# Designing a helical minibinder against steroid delta-isomerase

A tryptophan on a loop of steroid delta-isomerase, from Mycobacteriales, marks a site where hydrophobic side chains lie beside backbone groups available for hydrogen bonding. An 83-residue minibinder meets this site mainly through its second helix.

Target sequence: MATPDQIREVVARYAKRLTAGSASDIADLYTADAVVEDPVGTPPHEGRDAIEKFYATVCQADLTAEHQGVRVAGDSAAFGLTVVAKAGDQTITVNPIDVMTFDSDGKITSMRAYWSQDDMTVE

Starting binder: SKAEELRKEIKELIEEGEKEISEKVDLSDFSPQEKQEYYSALFFFIILKSVVEKPKGKLDEEQLKQILSDLKEKAEIFKKKRQ

The two are predicted to dock like this:
Amino acid sequence: MATPDQIREVVARYAKRLTAGSASDIADLYTADAVVEDPVGTPPHEGRDAIEKFYATVCQADLTAEHQGVRVAGDSAAFGLTVVAKAGDQTITVNPIDVMTFDSDGKITSMRAYWSQDDMTVE
Amino acid sequence: SKAEELRKEIKELIEEGEKEISEKVDLSDFSPQEKQEYYSALFFFIILKSVVEKPKGKLDEEQLKQILSDLKEKAEIFKKKRQ
Repeated sequence: MATPDQIREVVARYAKRLTAGSASDIADLYTADAVVEDPVGTPPHEGRDAIEKFYATVCQADLTAEHQGVRVAGDSAAFGLTVVAKAGDQTITVNPIDVMTFDSDGKITSMRAYWSQDDMTVE
Repeated sequence: SKAEELRKEIKELIEEGEKEISEKVDLSDFSPQEKQEYYSALFFFIILKSVVEKPKGKLDEEQLKQILSDLKEKAEIFKKKRQ
């Protein structure tokens, strides 16, 4: 079983790789058959190829991600994330709460990002 | 050139999408899933606009084609409310 410290380290690595990593580096954090639902309520991305494609779009942008408020329980973590992306004169900020589950090696088996209208600003 | 044509189409889609968003779409009739799809589409539209305006690296013809395809997909989501 992954330890709480291992899980916290993976969460920190996830935020860092969103900021400065490749889509492949992010997908490497996931198991081969993992599921990403982002935001919750949209069709999920299932498996390595779909997950890597999803992050490939995100990783093309000039964005930063910082995590906060990590809570670890069993094989799961919930945390806040602040994602800021800049497009010309506009800035989009999204503040999801992410919930992840992990396997015994500390790989992410699922990720659900809880956010909607009130959690996104465009300026 | 082909790249110039793609950039022109991309610019037109970005301008169209910005107009659609600024027209104060009323989402109250959307289902919960439709709202989430709309907000997801909005996020990715701005990401794609960012990629075109400040790319991390050189955008080749294949990447421009992919960006165009993705923008068309998001534009279809914006149009659903108007039917």

That tryptophan is target W115, and binder F43 rests against it and target I92 and V94. Binder Q36 hydrogen-bonds to target S116 and the backbone of V40 and W115, while binder S50 bonds to the backbone of target K86.

Every structure and outcome here is computed, by comparing predicted interfaces, and none is measured. Each mutant is built on the best design so far, called the template, and swaps always refer to binder residues.

1. Checked in silico, E37A+L42R+K56R looks like a wash. Binder R56 keeps the lysine's hydrogen bonds to the backbone of target C59 and A61 and reaches that of T19 too. Binder R42, however, only grazes target M120, where leucine sat snugly. Gain and loss may cancel, and the template stays.

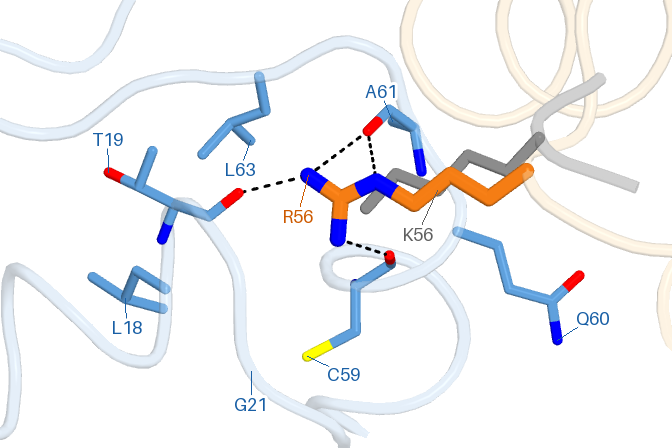
K56R near target T19, C59, Q60 and A61, with the old side chain gray, the new one orange and target residues blue. The close-ups each come from a single predicted structure, whose polar contacts are dashed; only those that persist from model to model count as bonds in the text.

2. For S40I+F43K+L48E+K54A, the predicted verdict is strongly destabilizing for binding. The binder can no longer be placed reliably, leaving no new contacts to read. Putting a charged lysine where F43 met target I92, V94 and W115 is a plausible cause, though no swap is isolated.

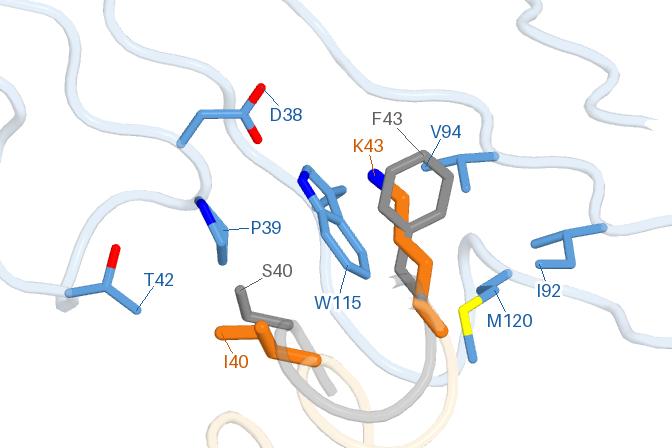
F43K and S40I with target P39, I92, V94 and W115.

3. So, S40T+F43M+K49D versus the template: the mutant is predicted to bind more weakly. Binder T40 still meets target P39, but M43 trades target V94 for M120, and D49 gives up the lysine's contacts with target A87 and Q90. The whole binder shifts, perhaps because those contacts helped position the helix.

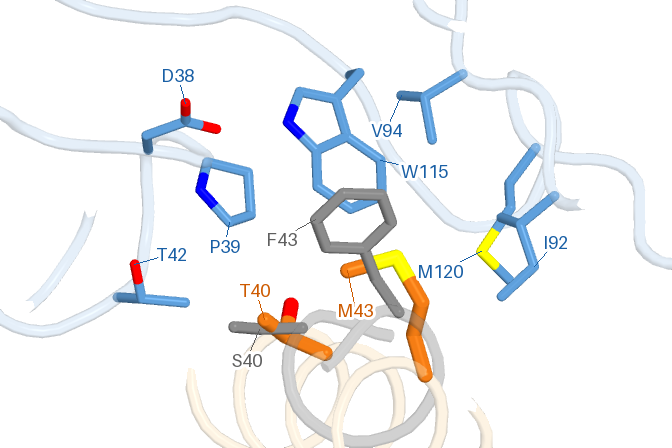
F43M and S40T with target P39, I92, V94, W115 and M120.

4. Modelled on its own, E53I looks like an upgrade. The glutamate hydrogen-bonded to the backbone of target G88, whereas isoleucine lies against both A87 and G88. These small residues seem to suit a nonpolar neighbour. Binder S50 and K56 also gain bonds to the backbone of target D62 and T19, respectively. E53I is carried forward.

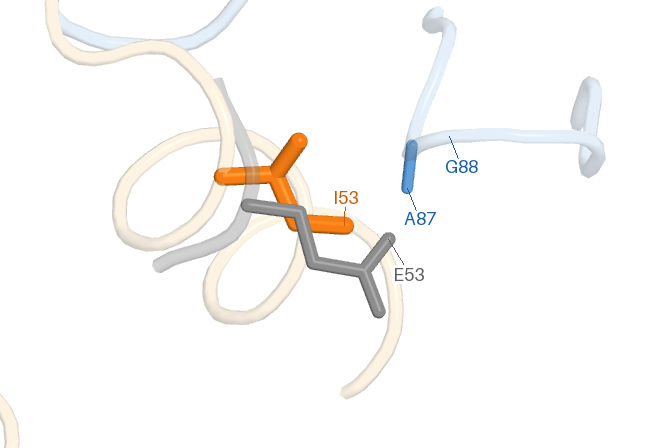
E53I beside target A87 and G88.

5. The change is L27Q+Y39F+I47L, and the computed verdict is a large loss of binding. Without its hydroxyl, binder F39 loses the hydrogen bond to target Q117, along with contact with S116 and M120. Binder L47 trades target T57 for V58, and Q27 just brushes target Q117. This mutant alone cannot assign the blame.

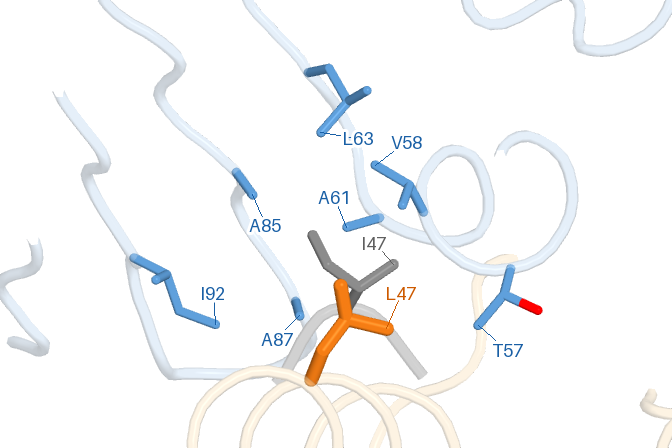
I47L among target T57, V58, A61 and L63.

6. Against the template, Q33E+F44N+I47L+I53K is predicted to bind about equally. Binder N44 abandons target F54 and V58, and K53 only skims target A87 and G88. Meanwhile binder L47 adds target V58 and L63 to its neighbours, which may compensate. None of these swaps is kept.

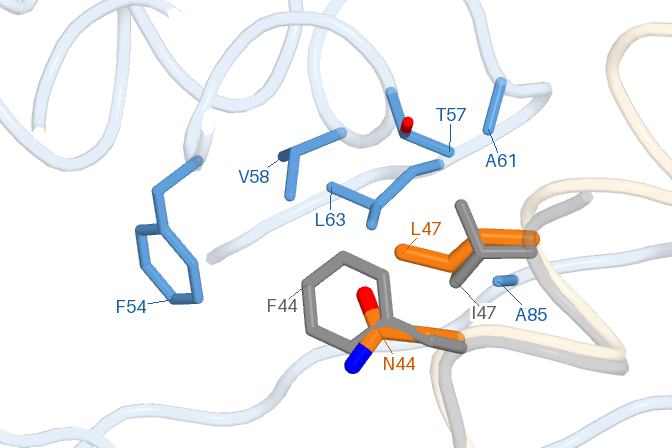
I47L and F44N with target F54, T57, V58, A61 and L63.

7. In silico, Q33L+F44Y+L48Y+P55T looks like a major downgrade. Binder Y48 gains a hydrogen bond to target T57, but Y44 loses target V58. Farther along, binder K56 loses its bonds to the backbone of target T19 and C59. The added bulk may disturb how the helix sits.

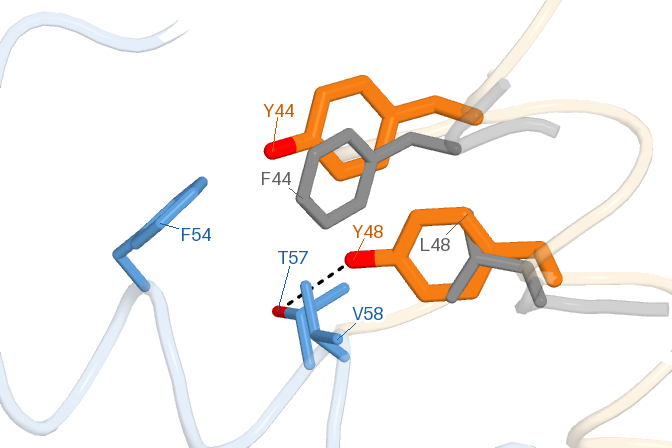
F44Y and L48Y beside target F54, T57 and V58.

8. For F44I+K49R+Q66D+D70T, the prediction is neutral for binding. Binder R49 forms a salt bridge with target D89 and still bonds to Q90, while binder I44 exchanges target F54 and V58 for T57. Binder positions 66 and 70 lose only faint contacts. The new charge pair brings no net gain in this company.

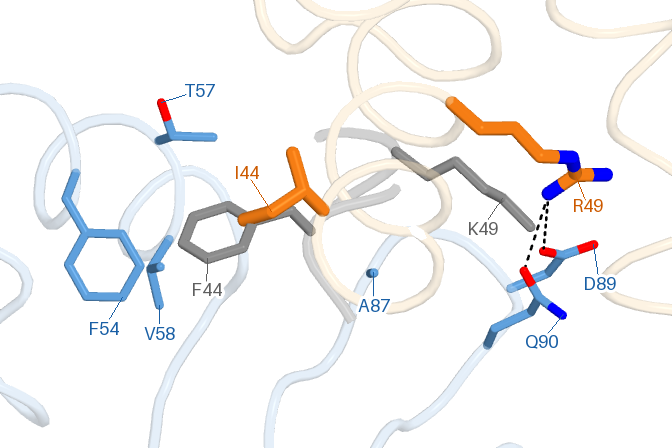
K49R and F44I with target F54, T57, V58, D89 and Q90.

9. So, S40W+K49W+S50D versus the template: binding is expected to be far weaker, and no dependable placement emerges. Binder S40 sat against target P39, and S50 bonded to the backbone of target D62 and K86. Tryptophan may be too large for the first spot, and aspartate's charge may be unwelcome at the second.

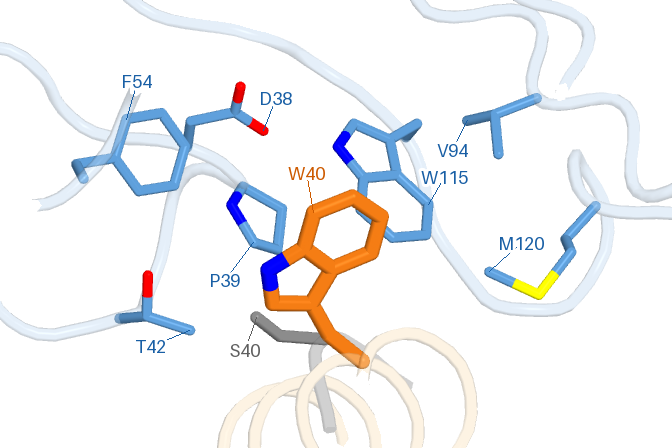
S40W among target D38, P39, F54 and W115.

10. Checked computationally, F44W+K54H+Q66Y+D70Y looks like a steep downgrade. The binder's position becomes uncertain. Of the old residues, only F44 made firm contact, with target F54 and V58. Several large rings facing the same target helix could crowd it, but there are no reliable contacts to confirm that.

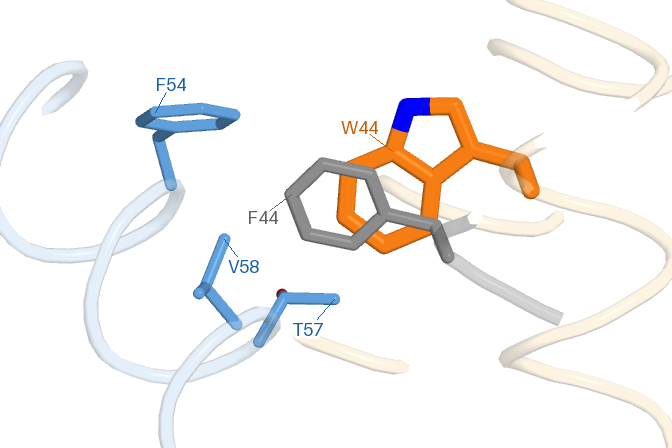
F44W beside target F54, T57 and V58.

11. With F43Y+I46L+Q63H, the computed verdict is neutral. Binder Y43 retains target I92, V94 and W115 and adds M120, while L46 meets target I92 and V122 just as isoleucine did. This patch appears to tolerate swaps that preserve an aromatic ring and its aliphatic neighbour. The template is unchanged.

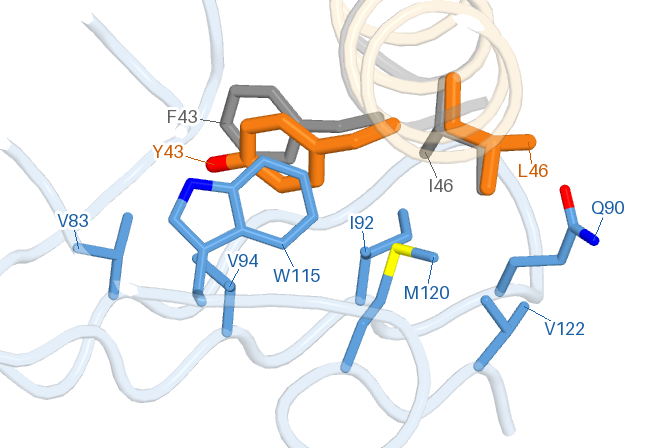
F43Y and I46L with target I92, V94, W115, M120 and V122.

12. Next to the template, Q33K+L48M+S50Y is predicted to bind far more weakly. No trustworthy arrangement is found. Binder S50 fitted between target A61 and A87, where a tyrosine ring probably lacks room. Together with the mutant containing S50D, this hints that serine matters here, though both carry other swaps.

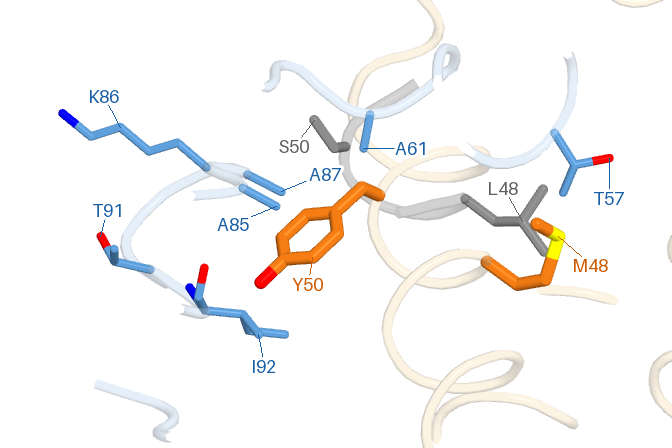
S50Y and L48M with target T57, A61, K86 and A87.

13. Once modelled, Q36L+Y39T+F44W+K54S looks like a severe downgrade. Leucine has no polar group to replace the bonds from binder Q36 to target V40, W115 and S116, and T39 loses the bond to target Q117. Binder W44 still rests on target F54 and V58, so the polar losses seem the likelier cause.

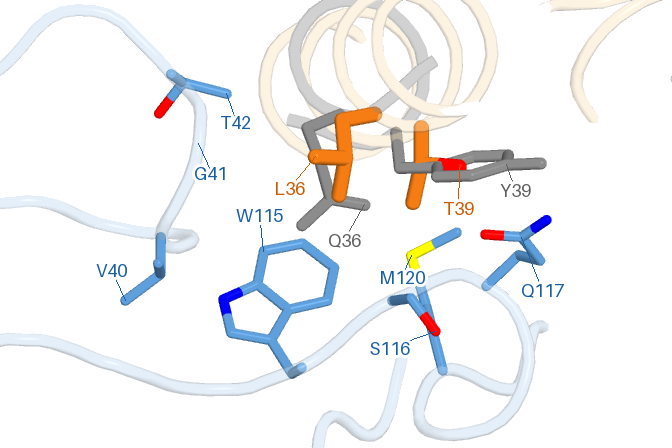
Q36L and Y39T with target V40, G41, W115, S116 and Q117.

14. The change is E37T+Y39F+L48G+K49L, and it is predicted to destabilize binding greatly. Contacts thin out all along the helix: binder T37 loses target P43, F39 retains only target Q117, G48 leaves target T57, and L49 releases target A87 and Q90. Glycine may also loosen the helix itself.

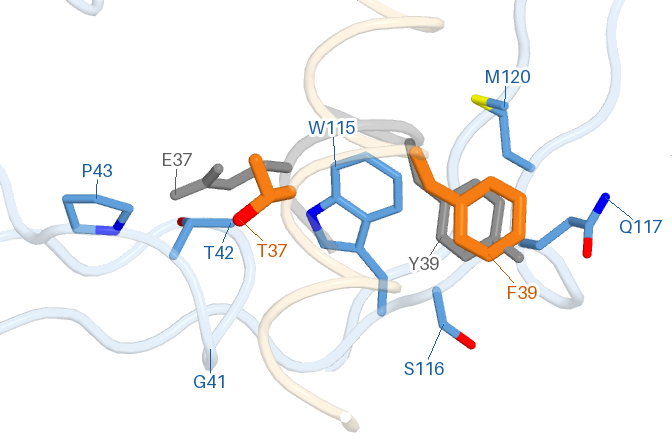
Y39F and E37T with target T42, P43, Q117 and M120.

15. So, L27Q alone versus the template: predicted binding is far weaker. Neither residue at this binder loop position holds on to the target, so direct contacts don't explain it. The effect may pass through the binder's fold, since Q36 loses its bond to target S116 and other contacts rearrange. This swap could also account for mutant 5.

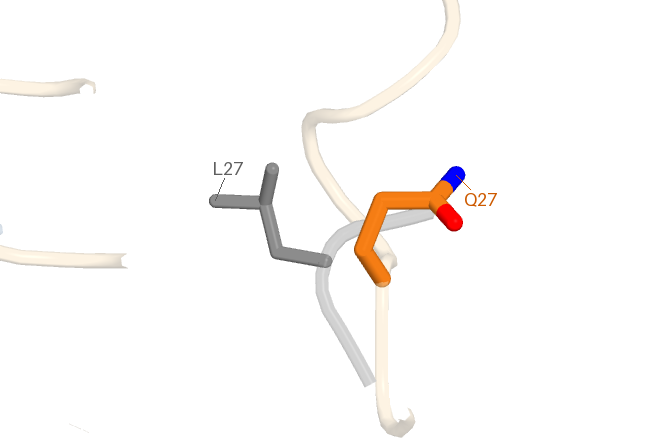
L27Q, with no target residue close enough to draw.

16. Checked in silico, K24P+Y39F+F44M+P55H looks like an upgrade. Binder H55 hydrogen-bonds to the backbone of target Q60, which proline hardly reached, and K54 gains a bond to the backbone of target A61. Binder M44 moves from target F54 and V58 to T57, while P24 makes no lasting contact. Binder F39 stays against target Q117 and M120, so its hydroxyl seems dispensable here. Credit cannot be divided, and all four swaps enter the template.

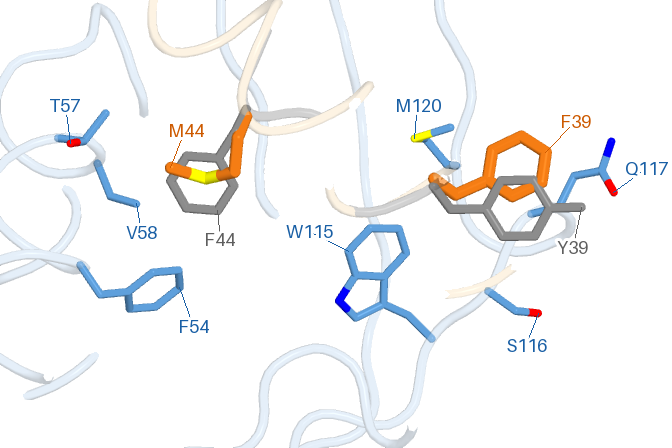
Y39F and F44M with target F54, T57, V58, Q117 and M120.

17. For L42F, the predicted verdict is neutral. The ring extends from target M120 to I92 and V122, but binder I46 loses its own contact with target V122. The larger side chain may simply take over surface that a neighbour already covered. Leucine stays.

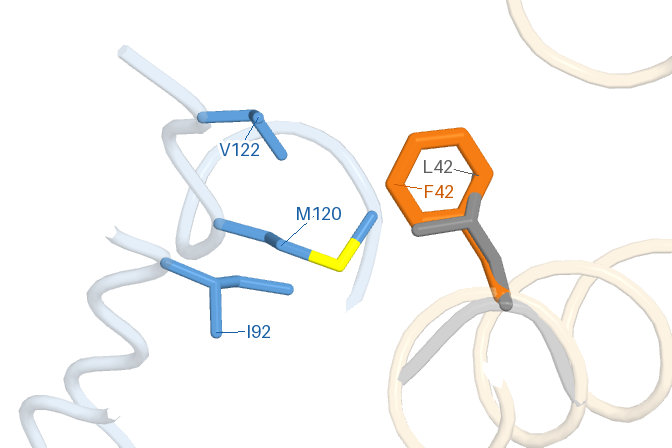
L42F beside target I92, M120 and V122.

18. Compared with the template, G17L+I47L+K79R is predicted to bind more tightly. Binder L47 keeps target A61 and exchanges T57 for the more hydrophobic V58 and L63. Binder L17 and R79 have no stable target contact, though replacing glycine may steady the first helix. Earlier mutants containing I47L tied or lost, so its contribution remains uncertain. All three swaps are carried forward.

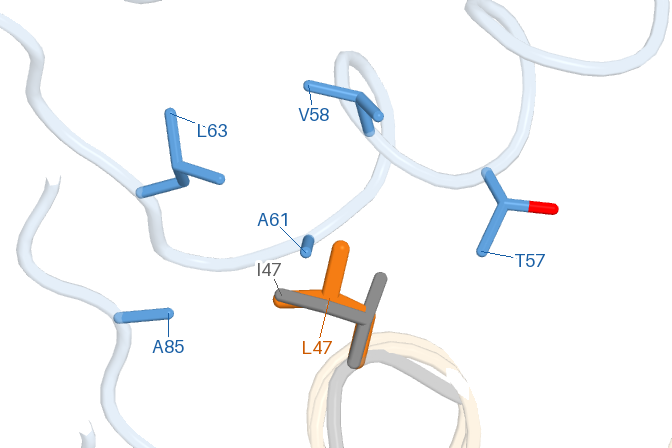
I47L with target T57, V58, A61 and L63.

19. In silico, E20V+E23Q+K80R looks like a wash. None of these binder positions engages the target before or after, which probably explains why removing negative charge here matters so little. The template stands.

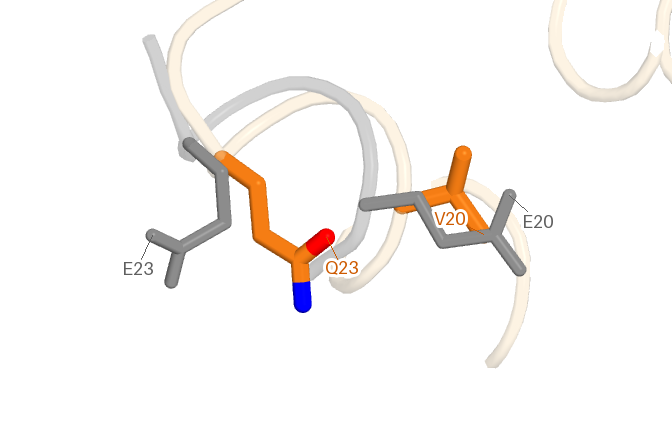
E20V and E23Q, with no target residue near enough to draw.

The best design overall is mutant 18, which carries G17L+K24P+Y39F+F44M+I47L+E53I+P55H+K79R. It is predicted to be far better than the start, with a confidently modelled interface.

Final binder: SKAEELRKEIKELIEELEKEISEPVDLSDFSPQEKQEYFSALFMFILLKSVVIKHKGKLDEEQLKQILSDLKEKAEIFRKKRQ

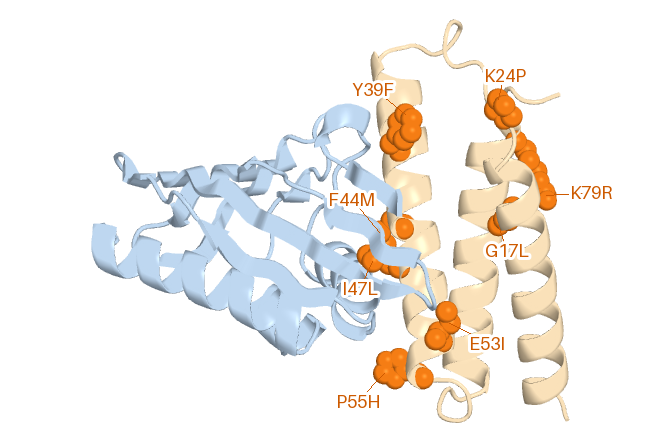
The final complex, with the target pale blue, the binder pale orange and side chains that differ from the start as orange spheres.

What does this target want? The predictions favor a helix with a hydrophobic middle: an aromatic ring at binder position 43 against target I92, V94 and W115, flanked by nonpolar residues at 42 and 46. In the best design, binder L47 meets target V58, A61 and L63, and a ring at binder position 39 covers target Q117 and M120. Binder position 44 need not be aromatic.

Toward the helix ends, the predictions favor hydrogen bonds, mostly to backbone: binder Q36 to target V40 and W115, S50 to target D62 and K86, K54 to target A61, and H55 to target Q60. They also favor a long basic residue at binder position 49, reaching target Q90, and isoleucine at 53, against target A87. That isoleucine is the only gain traced to a single swap.

In the binder, the predictions argue against lysine at 43, bulky residues at 40, tyrosine or tryptophan at 44, and replacing Q36 or S50, although each warning comes from combined swaps. The cleanest warning is against L27Q: even a leucine with no steady target contact can be important for predicted binding.